# Reading a binder surface on HldE, one mutation at a time

Our target today is HldE, a bacterial enzyme that helps make the activated heptose sugar used to build lipopolysaccharide. We look at a small designed protein of 87 residues meant to sit on its surface, and we ask what each side chain contributes.

The target sequence: MIEQRKKIIVYTVGVWDMFHIGHLKLLKAAKALGDLLIVGVNTDALVKEYKGHYPLLCWEDRAAVVEACRFVDMVIPAVSLEKDKLLEEIDADILVHGNDKKILGHDYMIRNNRRVVYLPYTEGRSSSTLRKTLKRYYEEQIRMESGRA

The starting binder: SHNIELEMLSEGRYLMIVDGEEMLLYEKDGKIFIKLDEKEEYNLTEVTLKEFVEVAEKAGISAEEFFNAIATVFGDLADDVLENLMQ

Structure prediction before any mutation:
């Protein structure tokens, strides 16, 4: 008899406007953490409320693209930045965040002995100042090596 | 490419996992620390640029990836790290 184990439910949420490779990599990594990946897609009204403007694409189009992603098992509308009730309703085991600002819902997850995981994007996260500083550092290292002849 | 994730252990304490290797990132008194193992710990808010690059290499990631991970979990506090690195 094959013993059934508990399904691990992963939740992540975002606007997913103008879906790109960074979104795909995040969803792939989130799916790898568990058995079912549920993705919240912020409603147009929610995005307008906290960002002051609508997404470029409507909710239906953004949700359709996310739902078509092979790593996504279910798409739901996210109508509020508050996550506690939704996290409880879906029985989320893992809450996943990317590079976004302060995360709501982590207190609920920690309080309930659930996991909060951050999957940072590599693209576009470093400040231009850091990149310039590192460039000068690495160029200096190369010059020192070239001068050893 | 690196498989980088961070897991919250508690407020201000995160497990950074790079290709299966676990390291502790934590905040204390407004400073950010990394503990690579039982013997090796760095105050990232006070290291030189050279030291920061070397610590990132020991963690198995680029300095840019390392800072990105720090900024992801520490937000505005990571600005102090950046300012120190520019000195």
């Amino acid at each position: 008899m094959i013993e059934q184990r508990k399904k691990i439910i992963v939740y992540t949420v975002g606007v997913w406007d103008m879906f790109h490779i960074g979104h795909l990599k995040l969803l792939k990594a989130a799916k790898a953490l568990g058995d079912l990946l549920i993705v919240g897609v912020n409603t147009d009204a929610l995005v307008k409320e906290y960002k002051g403007h609508y997404p470029l694409l409507c909710w239906e189009d953004r949700a359709a693209v996310v739902e078509a992603c092979r790593f996504v098992d279910m798409v739901i509308p996210a109508v509020s930045l508050e996550k506690d009730k939704l996290l409880e309703e879906i029985d989320a085991d893992i809450l996943v965040h990317g590079n976004d600002k302060k995360i709501l819902g982590h207190d609920y997850m920690i309080r309930n002995n659930r996991r909060v995981v951050y999957l940072p994007y590599t693209e576009g996260r470093s400040s231009s100042t850091l990149r310039k500083t590192l460039k000068r550092y690495y160029e200096e290292q190369i010059r020192m090596e070239s001068g050893r002849a | 490419s690196h498989n980088i994730e961070l897991e919250m252990l508690s407020e201000g304490r995160y497990l950074m996992i790079v290709d299966g290797e676990e390291m502790l990132l934590y905040e204390k008194d407004g400073k950010i620390f990394i503990k690579l193992d039982e013997k090796e710990e760095y105050n990232l808010t006070e290291v030189t640029l050279k030291e920061f690059v070397e610590v990132a290499e020991k963690a198995g990631i680029s300095a840019e990836e390392f800072f990105n991970a720090i900024a992801t979990v520490f937000g505005d506090l990571a600005d102090d790290v950046l300012e120190n690195l520019m000195q």

No laboratory binding data enter this talk: the structures are computed, and so is every effect described.

The site on the target has three parts. A strand runs from Arg115 to Leu119, with a loop from Pro120 to Gly124 just after it. Then comes a helix that offers Ser126, Ser127, Thr129, Leu130, Arg131, Leu134, Tyr137 and Tyr138. His106, Asp107 and Ile110 lie on another helix, and Asn99 sits in a separate loop.

The binder brings its first strand to the target's strand and its three helices mostly to the target's helix and loop. Each design below changes the parent sequence, meaning the best one so far, and a mutation is carried forward only if its design ranks better. As each one is named, pause and guess.

## The binder's first strand

We begin at position 6 of the binder, in the strand that runs beside the target's. The mutation is L6Q, and the design ranks far worse than the parent sequence. In the parent, Leu6 rests against the target's Tyr118 and Pro120, while its backbone hydrogen-bonds with Tyr118. With Gln6, the prediction no longer places this residue reliably. A likely reason is that a polar side chain suits the greasy surface of Tyr118 and Pro120 less well. Leu6 stays.

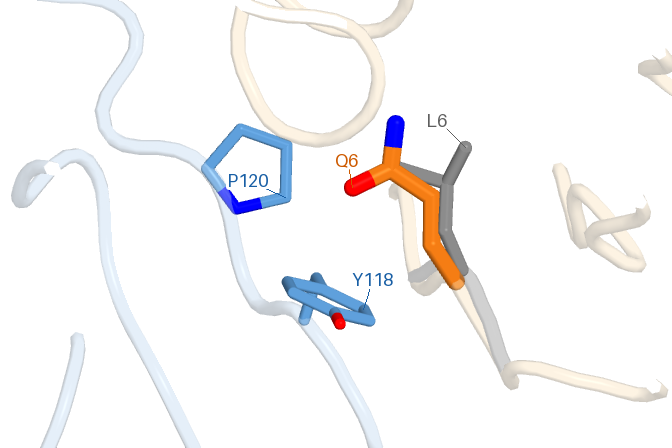
L6Q laid onto the earlier design's pose, with the old side chain gray, the new one orange, and the target's Tyr118 and Pro120 blue. Each close-up shows one of several predicted models, with close polar atoms joined by dashes; a bond that most other predictions lack is treated as absent in the text.

One residue along, the mutation is E7P. Predicted affinity falls sharply. The parent's Glu7 forms a salt bridge with the target's Arg115 and also lies against Val117; Pro7 has no dependable placement at all. Two things change at once here: the negative charge goes, and proline, which fits poorly into strands, comes in. Either could account for the drop, and this design can't separate them. Glu7 is kept.

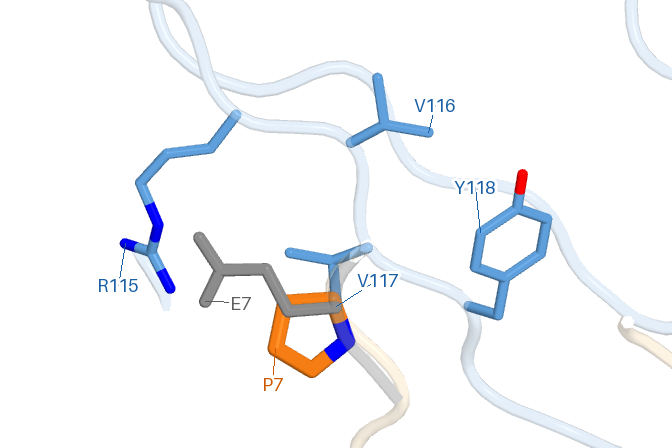
E7P laid onto the earlier design's pose, with the target's Arg115, Val116, Val117 and Tyr118.

## The second helix, and back to the strand

Now we cross to the binder's second helix, where Glu64 faces the target's helix. The mutation is E64V, and this design ranks better than the parent sequence. That may surprise you, because Glu64 has a hydrogen bond to the target's Ser126 and a salt bridge with Arg131, and both disappear. Val64 simply rests against Arg131. Elsewhere, the binder's Leu82 picks up Thr129, while Val53 loses Tyr137. Perhaps an uncharged side chain is easier to bury here than glutamate, though the contact list alone would not predict the gain. E64V joins the parent sequence.

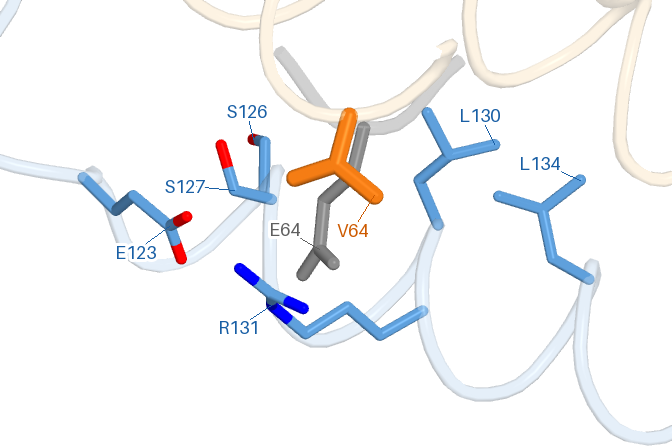
E64V, with the target's Glu123, Ser126, Ser127, Leu130, Arg131 and Leu134.

Back on the first strand, position 8 takes the mutation M8I. The design is predicted to bind far worse. Met8 touches the target's His106, Ile110 and Val116, and its backbone hydrogen-bonds with Val116. Ile8 keeps all of that except His106. Both side chains are greasy, so the difference probably lies in shape: the longer, more flexible methionine reaches a residue that isoleucine does not. The parent sequence retains Met8.

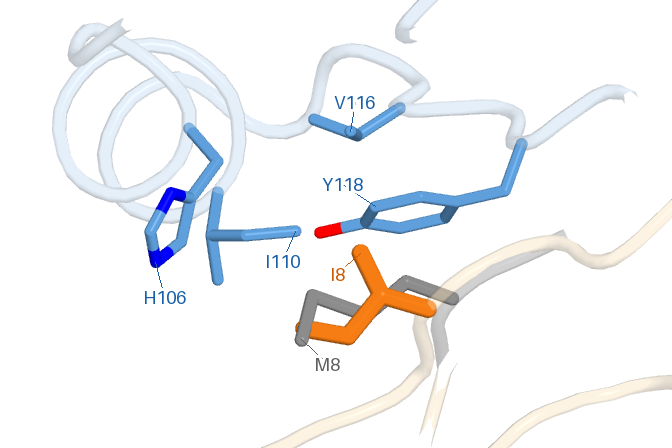
M8I, with the target's His106, Ile110, Val116 and Tyr118.

Near the start of the same strand, the mutation is E5I. Predicted affinity rises. Glu5 already lies against the target's Leu119, and Ile5 lies against the same residue, so what changes is the character of the contact rather than its partner. A greasy side chain plausibly suits leucine better than a charged one. There are small shifts elsewhere: the binder's Phe67 gains Ser127, while Leu6 loses Tyr118 and Ala63 loses Leu134. E5I is carried forward alongside E64V.

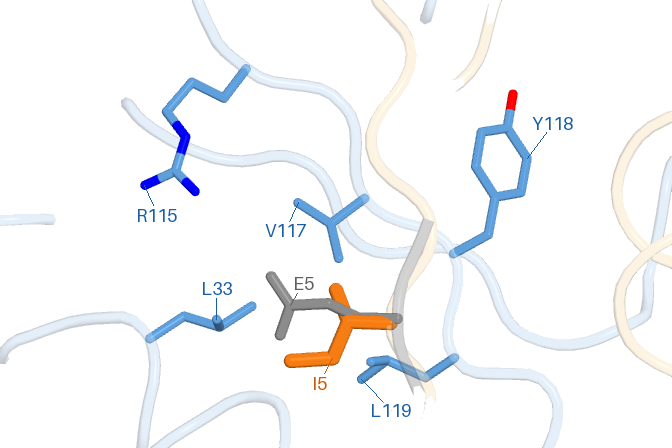
E5I, with the target's Leu33, Arg115, Val117, Tyr118 and Leu119.

## Around the three helices

In the binder's third helix, the mutation is L85N. The design ranks far lower than its parent. Yet Leu85 makes only light contact with the target's Leu130 and Thr133, and Asn85 makes no lasting contact. Around it, Val64 trades Arg131 for Leu130, Met86 gains Thr133, Phe67 loses Ser127 and Leu82 loses Ser126. So large a drop is more than these contacts explain; the leucine may matter more for holding the binder together, which asparagine, being polar, would do less well. Leu85 remains.

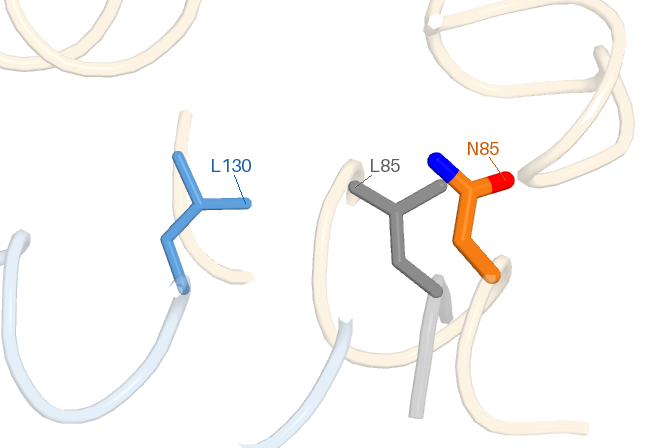
L85N, with the target's Leu130.

Position 74 is toward the end of the second helix, and the mutation there is F74K. This design ranks level with the parent sequence. Neither Phe74 nor Lys74 has a lasting contact with the target, which fits the flat result. Leu6 regains Tyr118, and the binder's Thr72 loses its hydrogen bond to Asn99, with no clear net effect. Phe74 stays in place.

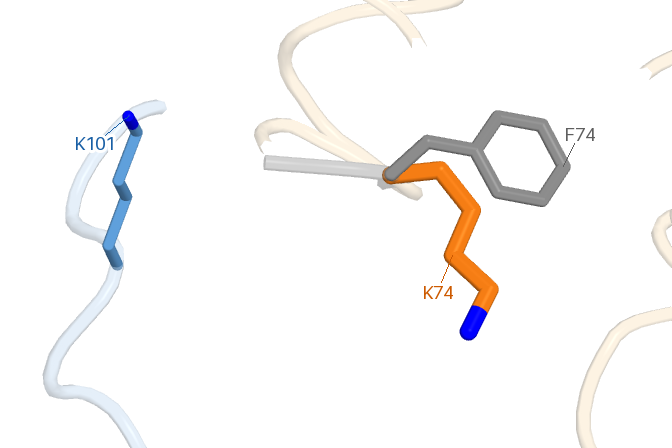
F74K, with the target's Lys101.

On the first helix, K50E swaps a positive charge for a negative one. Predicted affinity holds about steady. Lys50 only brushes the target's Tyr137, and Glu50 does the same. With so slight a contact, and no charged partner seen for either side chain, the sign of the charge seems to matter little. Lys50 is left as it was.

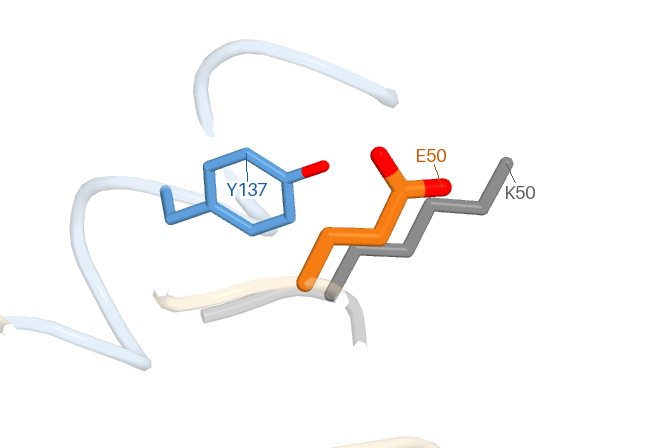
K50E, with the target's Tyr137.

## The second helix and the neighboring loop

Ala63 sits beside position 64, and the mutation is A63N. The design ranks about the same as the parent sequence. Alanine makes light contact with the target's Leu130 and Leu134; asparagine settles against Leu134 and adds a hydrogen bond to Tyr138. In the same model Lys50 moves onto Tyr137 and the binder's Asp76 pairs with the target's Lys101, but Leu49 loses Leu134 and Phe67 loses Ser127. New contacts and lost ones may roughly cancel. The alanine is kept.

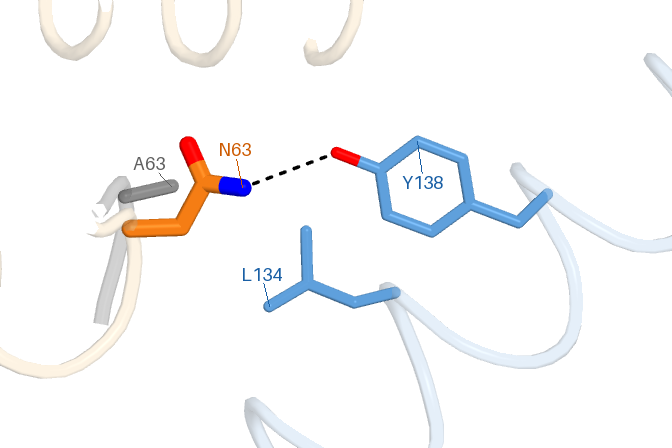
A63N, with the target's Leu134 and Tyr138.

We return to position 74 with a smaller greasy residue, F74V. Again the predicted affinity is essentially unchanged. Val74, like Phe74, has no lasting contact with the target, though Met8 now also reaches Tyr118. Lysine and valine are very different side chains, so this position looks tolerant, probably because it stands apart from the interface. Phe74 stays.

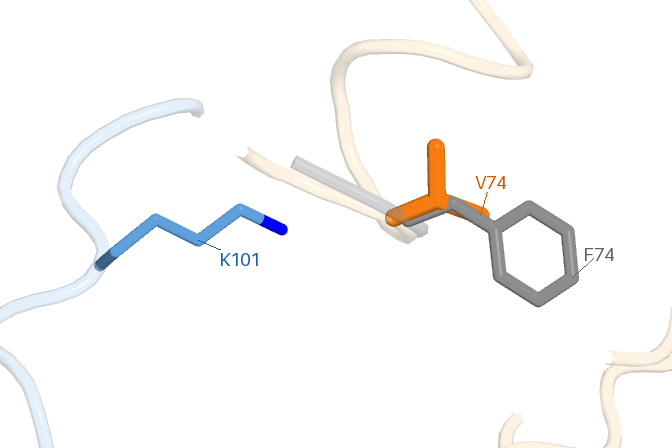
F74V, with the target's Lys101.

In the loop after the first strand, Glu11 sits near the target's Asp107, two negative charges side by side. The mutation is E11L, and the design neither gains nor loses rank. The like-charge pairing is gone, and Leu11 just grazes His106. Meanwhile Phe67 loses Ser127 and Thr72 loses Asn99. The original repulsion may be too weak to matter much. The parent sequence keeps Glu11.

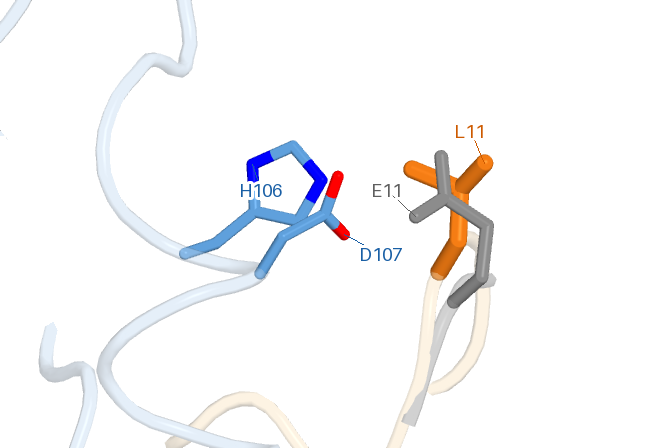
E11L, with the target's His106 and Asp107.

Next is position 69 on the second helix, where a small alanine faces the target's Pro120. The mutation is A69Q, and the design ranks worse. Ala69 has only light contact with Pro120, and Gln69 has no more than that. Around it, Ile5 loses Leu119, Thr72 loses its hydrogen bond to Asn99, and Leu6 exchanges Pro120 for Tyr118. One inference is that the longer side chain disturbs its neighbors without earning a contact of its own. Ala69 stays.

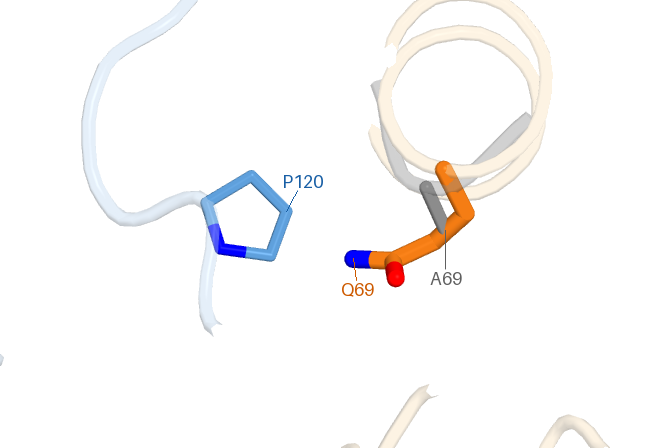
A69Q, with the target's Pro120.

At the same position, A69L offers a greasy side chain instead of a polar one. This design, too, is predicted to bind worse than the parent. Leu69 does rest properly against Pro120, and the binder's Asn68 gains a hydrogen bond to the backbone of Gly124, while Leu6 again leaves Pro120 for Tyr118. On paper that looks like a fair exchange, so the contacts do not explain the drop. The alanine is retained.

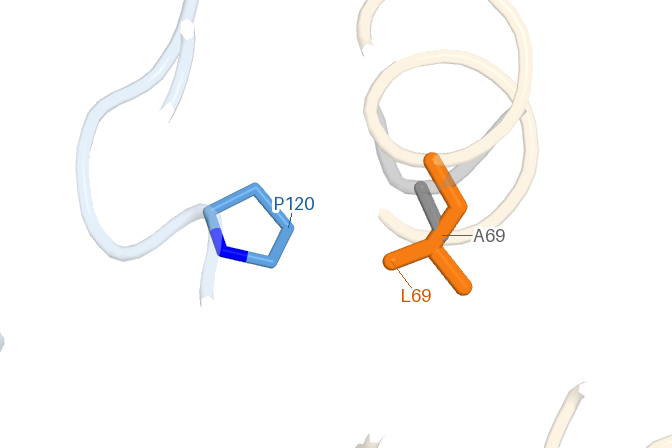
A69L, with the target's Pro120.

## The third helix, then the first

Leu82, on the third helix, touches the target's Ser126, Thr129 and Leu130. The mutation is L82Y, and predicted affinity falls. Tyr82 keeps the serine and the threonine but loses Leu130. Val53 gains Tyr137 and Tyr138, and Ala63 gains Leu134, but Phe67 gives up both Ser126 and Ser127, and Met86 gives up Thr129. Tyrosine is bulkier and more polar than leucine, and it may simply fit less well against this part of the helix. Leu82 is kept.

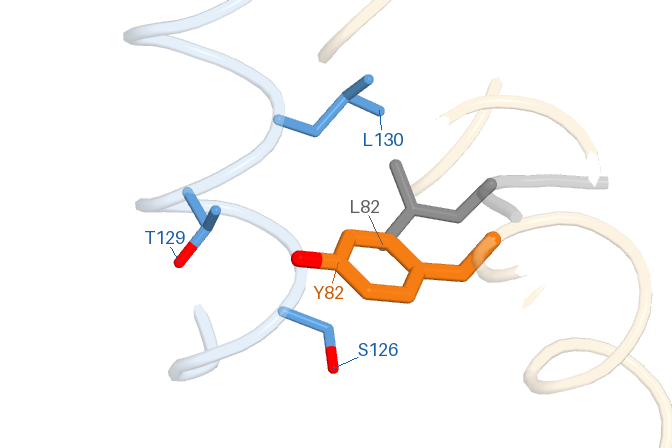
L82Y, with the target's Ser126, Thr129 and Leu130.

On the first helix, L49S replaces a greasy residue with a small polar one. The design ranks far worse than the parent sequence. Leu49 lies against the target's Leu134 and Tyr137, and Ser49 holds on to neither. Phe67, Thr72 and Leu82 also lose Ser127, Asn99 and Thr129 respectively. The simplest inference is that serine is too small and too polar to replace leucine on this greasy patch. Leu49 remains.

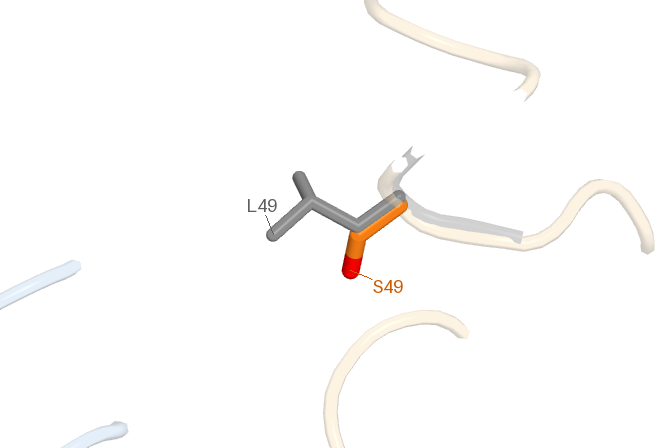
L49S, with the old binder laid onto the new pose and no target residue close enough to be drawn.

## Loop, helix and strand revisited

Position 11 comes up again with E11Q, which removes the charge but keeps nearly the same size. Predicted affinity stays where it was. Gln11 lightly touches His106, much as Leu11 does, and no longer sets a negative charge beside Asp107. Charged, polar or greasy, this loop position seems to make little difference. Glu11 stays.

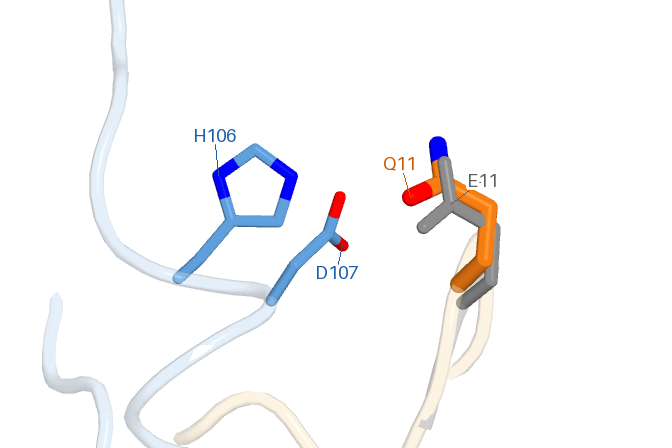
E11Q, with the target's His106 and Asp107.

Position 69 also returns, now with an aromatic ring: A69Y. The design ranks on a par with the parent. Tyr69 settles against Pro120, Asn68 hydrogen-bonds to the backbone of Gly124, and Val64 gains Ser127. In exchange, Ile5 loses Leu119, Thr72 loses Asn99, and Leu6 swaps Pro120 for Tyr118. The contacts don't tell us why tyrosine is tolerated when leucine, which also reaches Pro120, is not. Ala69 is kept.

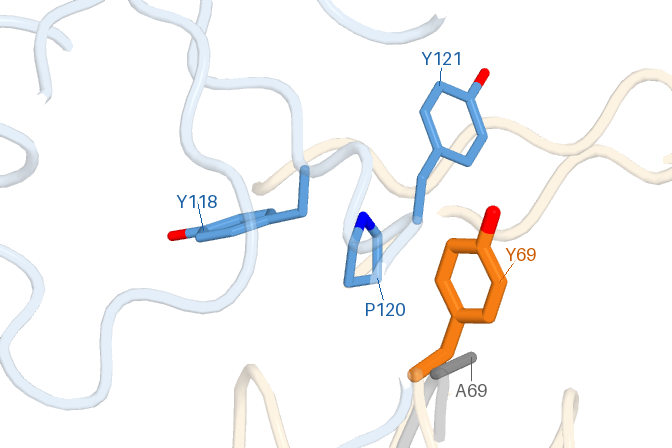
A69Y, with the target's Tyr118, Pro120 and Tyr121.

At position 6 once more, the mutation is L6F, greasy for greasy. The design is predicted to bind far worse. Phe6 keeps the backbone hydrogen bond with Tyr118, stays on Pro120 and even adds contact with the Tyr118 side chain. However, Glu7 loses Val117 and Phe67 loses Ser127, while Ala63 gains Leu134. Phenylalanine's greater bulk may push the strand slightly out of place. Leu6 stays.

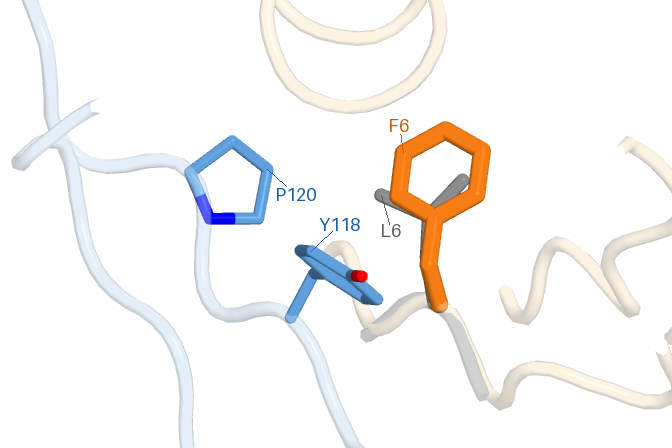
L6F, with the target's Tyr118 and Pro120.

Further along the same strand, the mutation is L9H. This design ranks worse than its parent. Leu9 has no lasting contact with the target, and His9 only grazes Ile110. Phe67 loses Ser127 and Thr72 loses Asn99, but E11L shows the same two losses without a drop, so they are a poor explanation. Leucine may serve the binder's own packing, where histidine would be less at home. Leu9 remains.

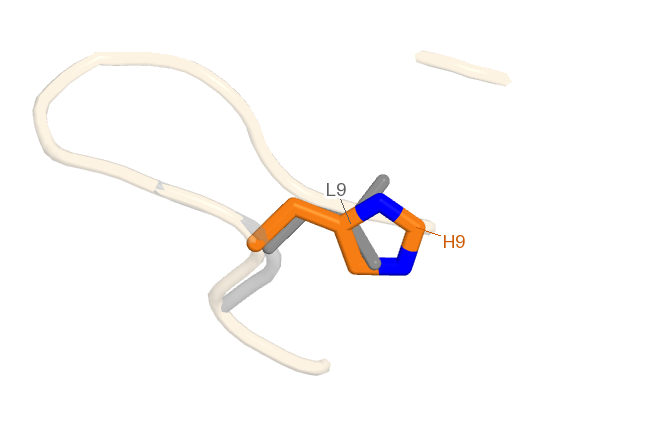
L9H, with no target residue close enough to be drawn.

## The whole interface

The best design overall is the starting binder with two mutations, E64V and E5I. It ranks far better than the start, and its modelled interface is confident.

The final sequence: SHNIILEMLSEGRYLMIVDGEEMLLYEKDGKIFIKLDEKEEYNLTEVTLKEFVEVAEKAGISAVEFFNAIATVFGDLADDVLENLMQ

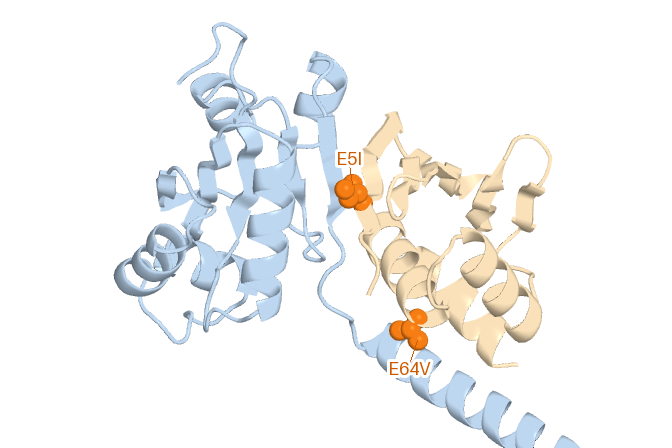
The whole final complex, with the target pale blue, the binder pale orange, and the side chains that differ from the start as orange spheres.

## What this target wants from a binder

The predictions favor a first strand that lies along the target's Arg115 to Leu119. Position 5 does better with a greasy isoleucine than with glutamate. Position 6 wants leucine itself: polar glutamine and bulky phenylalanine both cost a great deal. Position 8 wants methionine, which reaches His106. At position 7, glutamate pairs with Arg115, but only proline has been tried there, so the worth of the charge alone remains open.

On the helices, leucine is favored at position 49, against Leu134 and Tyr137, and at position 82, against Leu130 and its neighbors. Valine beats glutamate at position 64, even at the price of a salt bridge. Leucines at positions 9 and 85 also appear worth keeping, although their contacts with the target are slight or absent. Alanine is a safe choice at position 69: glutamine and leucine lower the ranking, and tyrosine merely matches it.

Positions 11, 50, 63 and 74 tolerate the changes tried, so they are unlikely places to find large gains. What the predictions advise against is putting polar side chains where leucine meets the target's greasy patches, placing proline in the pairing strand, and assuming that one more contact, or one more salt bridge, must raise the predicted affinity.